Fitting a minibinder to sirohydrochlorin cobaltochelatase

The surface covered by this binder lies mostly near the end of the target chain, where a helix runs through a short loop into a strand. It mixes leucines and a proline with threonines, glutamines and arginines. The target is sirohydrochlorin cobaltochelatase from Enterobacteriaceae, and the binder is a helical protein of 65 residues. Every structure and binding effect described here is computed, not measured.

Target sequence: MKKALLVVSFGTSYHDTCEKNIVACERDLAASCPDRDLFRAFTSGMIIRKLRQRDGIDIDTPFQALQKLAAQGYQDVAIQSLHIINGDEYEKIVREVQTLRPLFTRLTLACRC

Starting binder: GLGPGERAALEAEEEERTVNMALPILRMKKKKGMPIVPEYVRDFAQMVKNPRLKREVYAFLRTIQ

The predicted pose of the binder on its target:
Amino acid sequence: MKKALLVVSFGTSYHDTCEKNIVACERDLAASCPDRDLFRAFTSGMIIRKLRQRDGIDIDTPFQALQKLAAQGYQDVAIQSLHIINGDEYEKIVREVQTLRPLFTRLTLACRC
Amino acid sequence: GLGPGERAALEAEEEERTVNMALPILRMKKKKGMPIVPEYVRDFAQMVKNPRLKREVYAFLRTIQ
Repeated sequence: MKKALLVVSFGTSYHDTCEKNIVACERDLAASCPDRDLFRAFTSGMIIRKLRQRDGIDIDTPFQALQKLAAQGYQDVAIQSLHIINGDEYEKIVREVQTLRPLFTRLTLACRC
Repeated sequence: GLGPGERAALEAEEEERTVNMALPILRMKKKKGMPIVPEYVRDFAQMVKNPRLKREVYAFLRTIQ
């Protein structure tokens, strides 16, 4: 059974910040979950658009990432947030998880409160 | 901001896109003998507001129960 770890953050368009903060956290999380393939999503549409326009880099939203993982045959996806999720963002992610849960055998969300 | 009619229309479009994305994946999983949790499909069907789309999801659910 294919397992994934989807690490979600607000995102950054600054490469130094990405290396120091996001990549470091992703590495630590991946090391704690060696049986899961590592994936990334950003919640900020503005940052996603800037990375595409400036650098030609495509980063998925959480919803887009989950759709792709389901289509790729991942059955067990753990979602880990790197930041404090306010009530509105949390509820949005929860609704997306509820909506997409039928595509997986297991879909779990852990937030960093 | 969006008025009530505009918000309702956007929600209906989003719902239709979601169902149209999800059902082909579910049908592929069934065809390939991949595991599907019926309770998750039923929960999804209950969330769908459009009666035609809701019937489509329930029709799929009947094929795996």

At the start, the binder's first helix lays M21, I25 and L26 against target L103, while K29 hydrogen-bonds to target Q75 and the backbone of L103. In the binder's loop, P35 rests on target Q75. The second helix sets Y40 against target R101 and P102, F44 against target T99 and P102, and M47 against target Q98. Each mutant carries swaps in the binder and is compared with the template, the best design so far.

1. Following M21K/K29L, the complex shows impaired predicted binding. In the template, M21 lies against target Q67 and L103, and K29 donates hydrogen bonds. The mutant has no reliable placement on the target. A charge beside a leucine and the loss of a hydrogen-bond donor are both plausible costs, but they cannot be separated here.

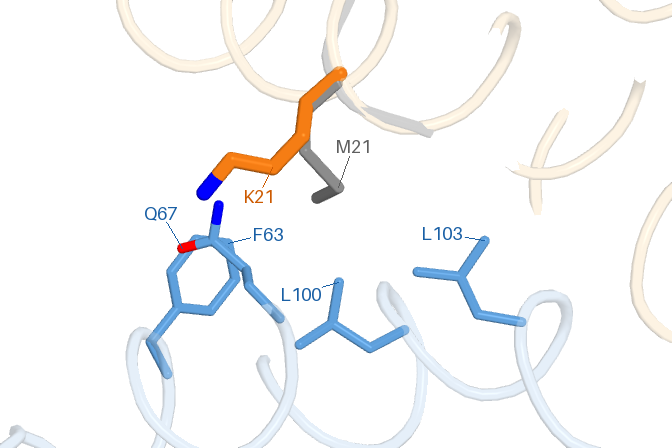
M21K, laid onto the earlier design's pose, near target F63, Q67, L100 and L103, with the old side chain gray, the new one orange and target residues blue. Only one of the repeated predictions is pictured each time, with dashes for its possible hydrogen bonds; the discussion ignores those that don't recur across predictions.

2. Think of M21L/I25Q as a downgrade to predicted binding. Both original side chains touch target L103, and I25 also reaches target A70. The mutant finds no convincing fit. Leucine keeps position 21 greasy, so the polar glutamine facing a nonpolar patch is the more natural suspect, though it is never tested alone.

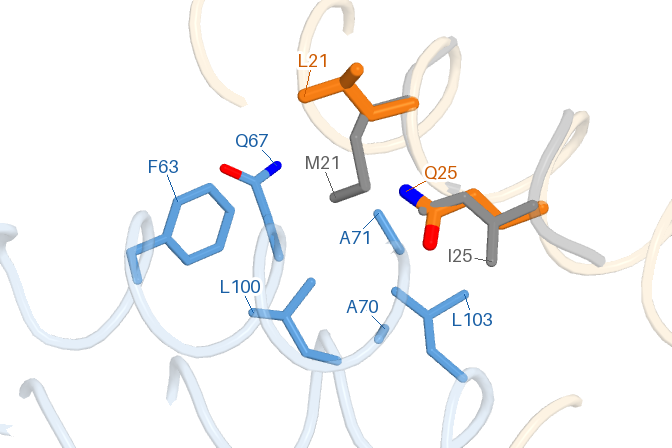
M21L and I25Q near target F63, Q67, A70, A71, L100 and L103.

3. Once M21A/M34E is introduced, the modelled interaction weakens. Alanine is too short to span methionine's reach to target Q67 and L103, and glutamate puts a charge where the binder's loop grazes target G73 and Q75. With the mutant's position uncertain, either swap could be responsible.

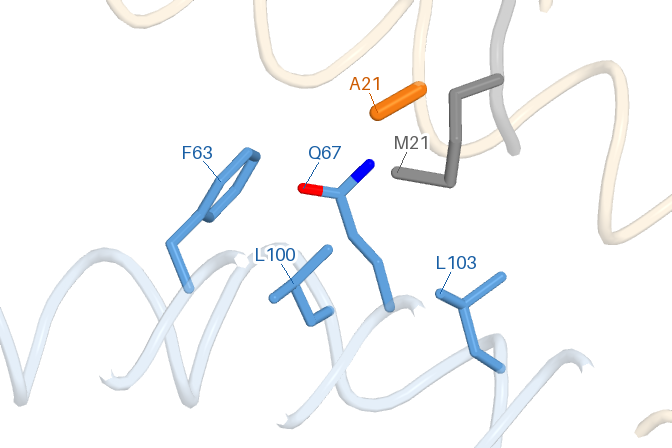
M21A near target F63, Q67, L100 and L103.

4. Following L2P/Y40H, predicted binding is essentially unchanged. Position 2 has no lasting contact before or after. H40 sits against target R101 and P102 as tyrosine does, suggesting that a smaller ring can do the job. Binder T18 gains a hydrogen bond to target Q67 and binder A22 settles against target L103, while K29 loses its bond to target Q75. The template stays.

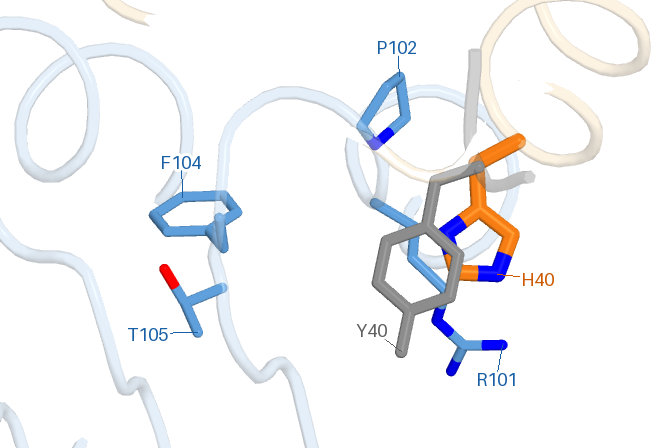
Y40H near target R101, P102, F104 and T105.

5. Think of L26N/K29M as a setback for predicted binding. L26 covers target P102 and L103, which offer little to a polar asparagine side chain. Methionine, for its part, cannot supply the hydrogen bonds of K29. Either loss might explain why the mutant has no dependable binding position.

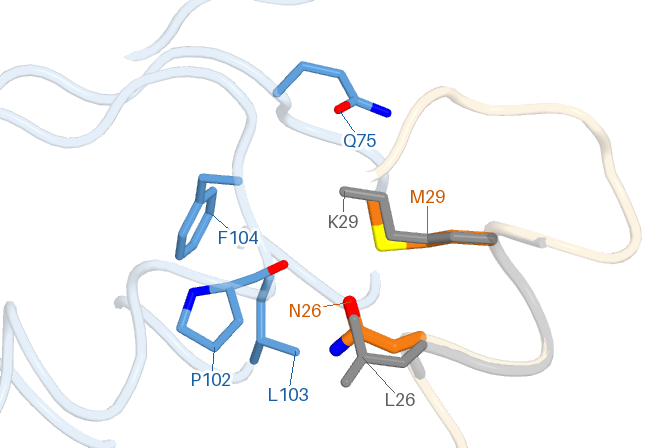
L26N and K29M, laid onto the earlier design's pose, near target Q75, P102, L103 and F104.

6. Once A22I/K32N is introduced, the modelled interaction strengthens greatly. A22, on the first helix, only brushes target L103, whereas I22 nestles against target T99, L100 and L103. Position 32 stays clear of the target, so the likeliest explanation is that the larger hydrophobic side chain fills space that alanine leaves empty. Binder P35 also picks up target T105, and K29 loses its bond to target Q75. This mutant becomes the template.

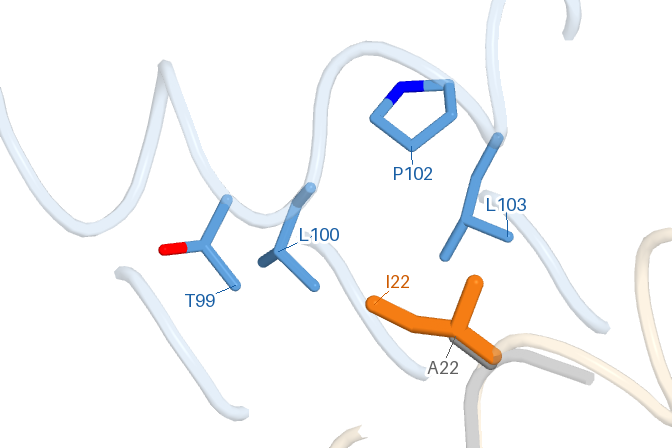
A22I near target T99, L100, P102 and L103.

7. Following I25Y/L26F, predicted binding is severely impaired. Both aliphatic side chains lean on target L103 in the template, and with aromatic rings in their place the binder has no clear seat. The rings may be too bulky around that leucine, in which case shape matters as well as greasiness.

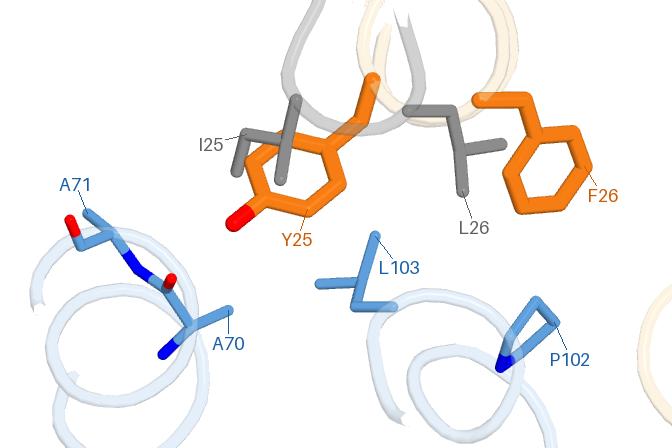
I25Y and L26F near target A70, A71, P102 and L103.

8. Think of L26Q/Y40W as a major downgrade to predicted binding. One swap brings an amide to target L103, and the other puts a double ring where tyrosine meets target R101 and P102. Both helices are altered at once, and no trustworthy complex emerges to show which matters more.

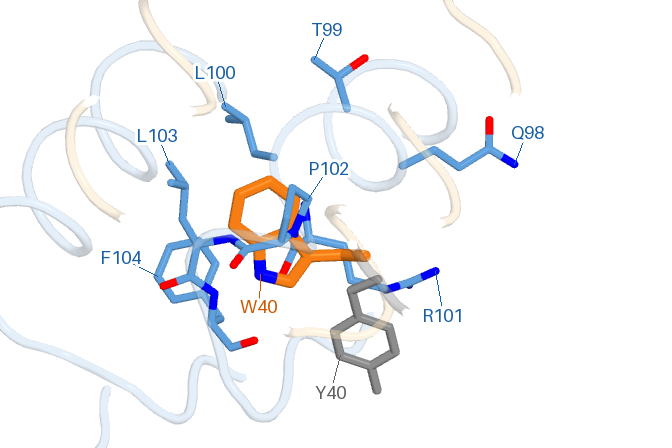
Y40W, laid onto the earlier design's pose, near target Q98, T99, L100, R101, P102, L103 and F104.

9. Once L26F/Y40D is introduced, the modelled interaction weakens sharply, leaving the binder's placement unresolved. Aspartate might seem a natural partner for target R101, but it lacks the flat face that tyrosine presents to that residue and P102. L26F, next to target L103, also appears in mutant 7 and could account for the drop by itself.

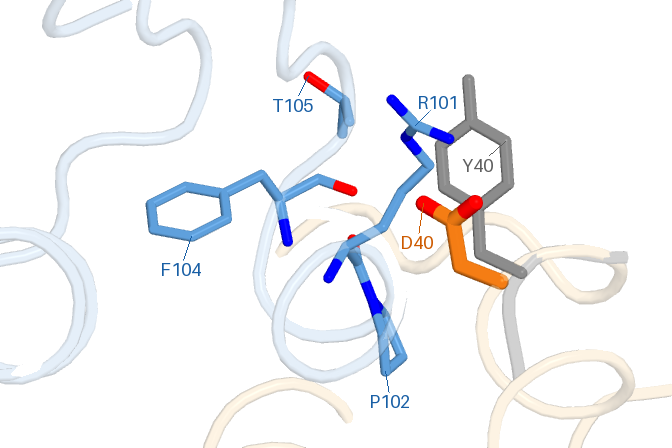
Y40D, laid onto the earlier design's pose, near target R101, P102, F104 and T105.

10. Following I22L/F44M, predicted binding stays about level. L22 touches target T99, L100 and L103 just as isoleucine does, so this spot seems to accept either shape. M44 keeps target P102 but gives up T99. Binder T18, Y40 and V41 gain contact with target F63, R106 and P102 respectively, while L26 leaves target L103 and P35 leaves target Q75. Neither swap is kept.

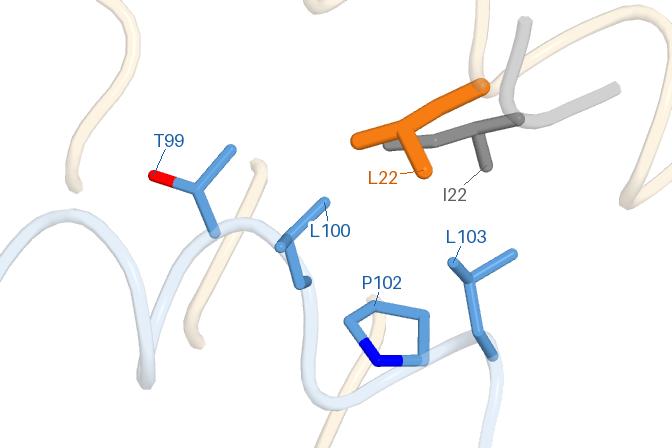
I22L near target T99, L100, P102 and L103.

11. Think of I22Q/M34F as a steep downgrade to predicted binding. Glutamine brings a polar group to target T99, L100 and L103, and phenylalanine adds a rigid ring where M34 rests on target G73. The mutant cannot be placed with any certainty. Since isoleucine and leucine both suit position 22, lost hydrophobic contact is a reasonable inference, although M34F may contribute.

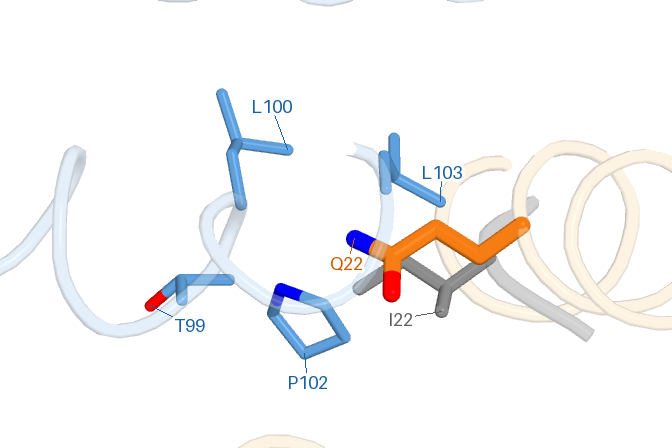
I22Q near target T99, L100, P102 and L103.

12. Once M21H/P35N is introduced, the modelled interaction persists at about the same strength. H21 trades methionine's contact with target F63 and Q67 for a hydrogen bond to Q67, and N35 only skims target Q75 and T105, where proline sits snugly. Binder K29 regains its bond to target Q75, Y40 reaches target R106, and L26 slips off target L103. These gains and losses may cancel out. The template stays, but methionine does not appear essential at 21.

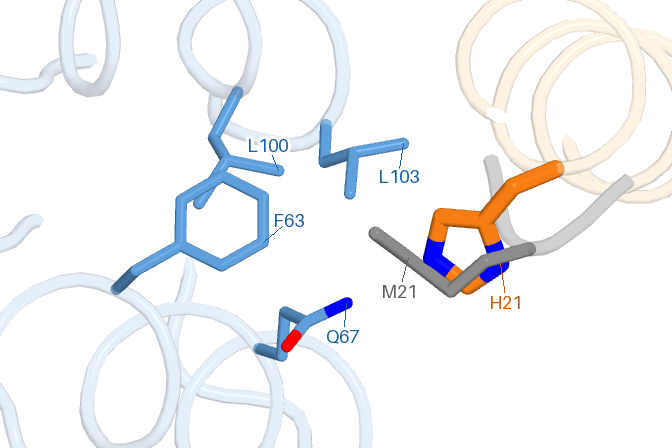
M21H near target F63, Q67, L100 and L103.

13. Following M34K/Y40W, the complex shows heavily impaired predicted binding and no settled arrangement. Lysine adds a charge to the loop beside target G73, while tryptophan again replaces the ring on target R101 and P102. Y40W is common to this mutant and mutant 8, which suggests that it is too large, without clearing either partner swap.

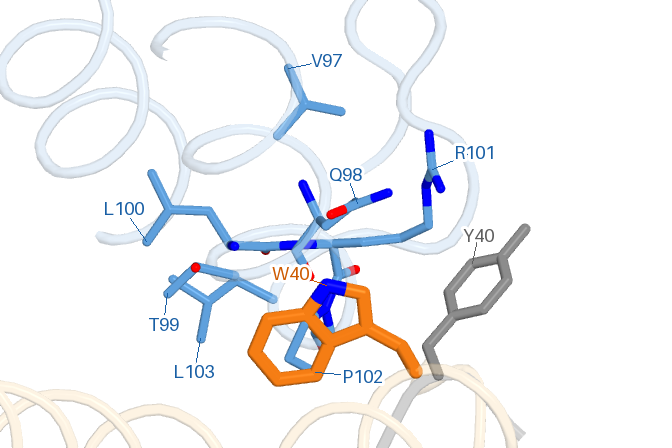
Y40W, laid onto the earlier design's pose, near target V97, Q98, T99, L100, R101, P102 and L103.

14. Think of Y40I/V41M as a large loss in predicted binding. Branched isoleucine replaces the ring against target R101 and P102, and a longer methionine replaces a valine that just grazes P102. No credible fit is found. Hydrophobicity alone may not suffice at 40, or the methionine may crowd the target's proline.

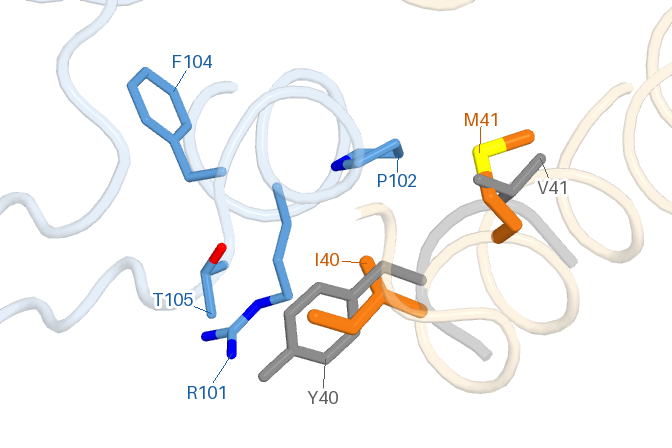
Y40I and V41M near target R101, P102, F104 and T105.

15. Once A8E/Y40H is introduced, the modelled interaction holds roughly steady. Position 8 stays off the target. H40 preserves tyrosine's contact with target R101 and P102 and adds hydrogen bonds to the backbone of target R101 and F104, while binder K29 loses its bond to the backbone of target L103. As in mutant 4, a single ring with a polar edge seems to suit this site. The template stays.

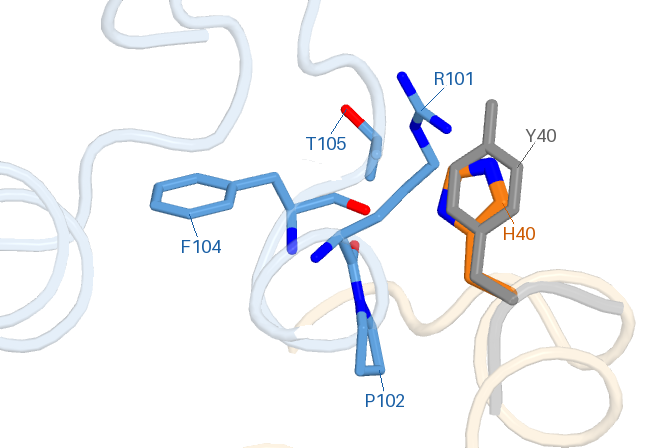
Y40H near target R101, P102, F104 and T105.

16. Following M34D/I36V, the complex shows improved predicted binding. D34 gives up methionine's contact with target G73, and V36 lightly meets target P102, which isoleucine does not steadily reach. Binder K29 bonds to target Q75 in place of the L103 backbone, Y40 gains target R106, and L26 and P35 release target L103 and Q75 respectively. The loop may be settling differently, but the contacts give no clear reason for the gain. Both swaps enter the template.

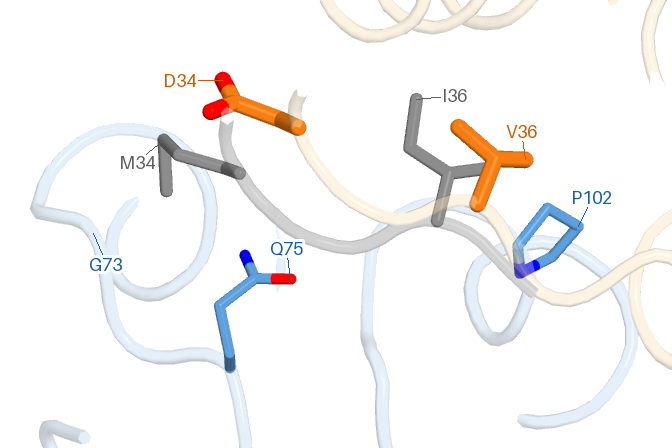
M34D and I36V near target G73, Q75 and P102.

17. Think of G5E/P24K as an upgrade to predicted binding. Neither position holds a contact with the target before or after, yet binder I22 now engages target L100, and P35 engages target T105. Glycine and proline are poor helix formers, so replacing them may steady the first helix, which carries I22. This mutant is the new template.

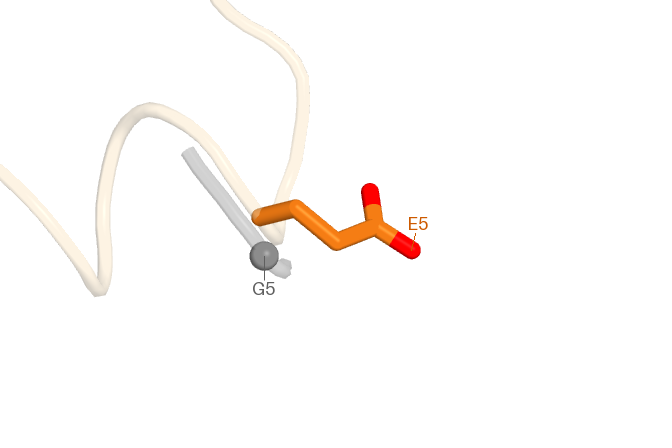
G5E, with no target residue close enough to be drawn.

18. Once P35I/F44T is introduced, the modelled interaction weakens drastically and the binder shifts to a different position. I35 loses proline's hold on target T105. T44 lies against target M46, having left the T99 and P102 that phenylalanine covers. Because asparagine at 35 and methionine at 44 are tolerated in other mutants, the small polar threonine is a plausible cause, though isoleucine could also reshape the loop.

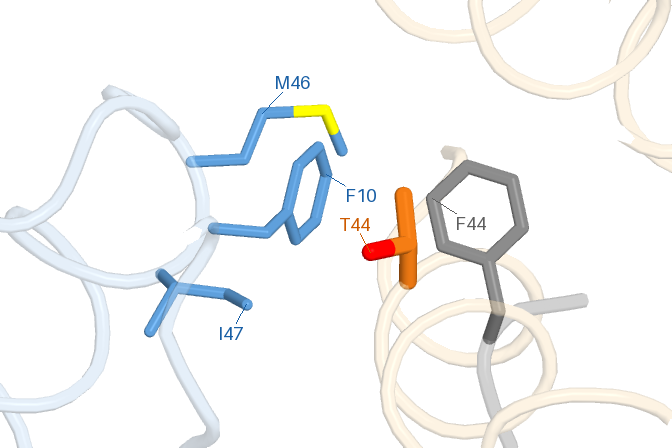
F44T, with the old binder laid onto the new pose, near target F10, M46 and I47.

19. Following V36Y/V41A, predicted binding is badly impaired, and the binder has no well-defined place on the target. Both valines make only glancing contact with target P102, which does little to explain so large a drop. A bulky tyrosine and a trimmed alanine may disturb how the binder's loop and second helix fit together.

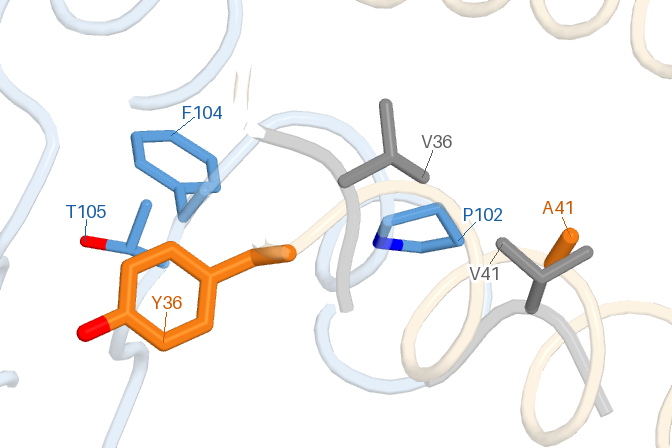
V36Y and V41A, laid onto the earlier design's pose, near target P102, F104 and T105.

The best design overall is mutant 17, which carries G5E/A22I/P24K/K32N/M34D/I36V. It is predicted to bind far better than the starting design, and its interface is modelled with confidence.

Final binder: GLGPEERAALEAEEEERTVNMILKILRMKKKNGDPVVPEYVRDFAQMVKNPRLKREVYAFLRTIQ

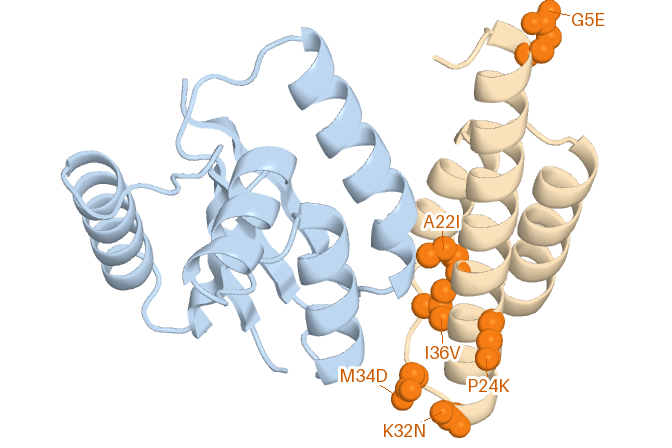
The whole final complex, with the target pale blue, the binder pale orange and side chains that differ from the start as orange spheres.

The predictions favor a binder that closes around target P102 and L103. On the first helix, that means isoleucine or leucine at 22, against target T99, L100 and L103, with aliphatic I25 on target L103 and L26 on target P102. On the second helix, they favor tyrosine or histidine at 40. In the final design, that tyrosine lies along target R101, P102, F104 and R106 and hydrogen-bonds to the backbone of target L107. Position 44 appears to need a sizeable nonpolar side chain, phenylalanine or methionine, over target P102.

Around the rim, binder K29 bonds to target Q75, P35 and V37 rest on target T105, and M47 meets target R95 and Q98. The predictions also favor helix-friendly residues at 5 and 24, and the pairing of D34 with V36 in the loop.

They disfavor polar side chains at 22, 25 and 26, aromatic rings at 25 and 26, tryptophan, aspartate or isoleucine at 40, and threonine at 44. Mutants that replace K29 with a nonpolar residue or change V41 also fare poorly. Since every swap comes with a partner, these warnings are firmer for the pairs than for any one residue.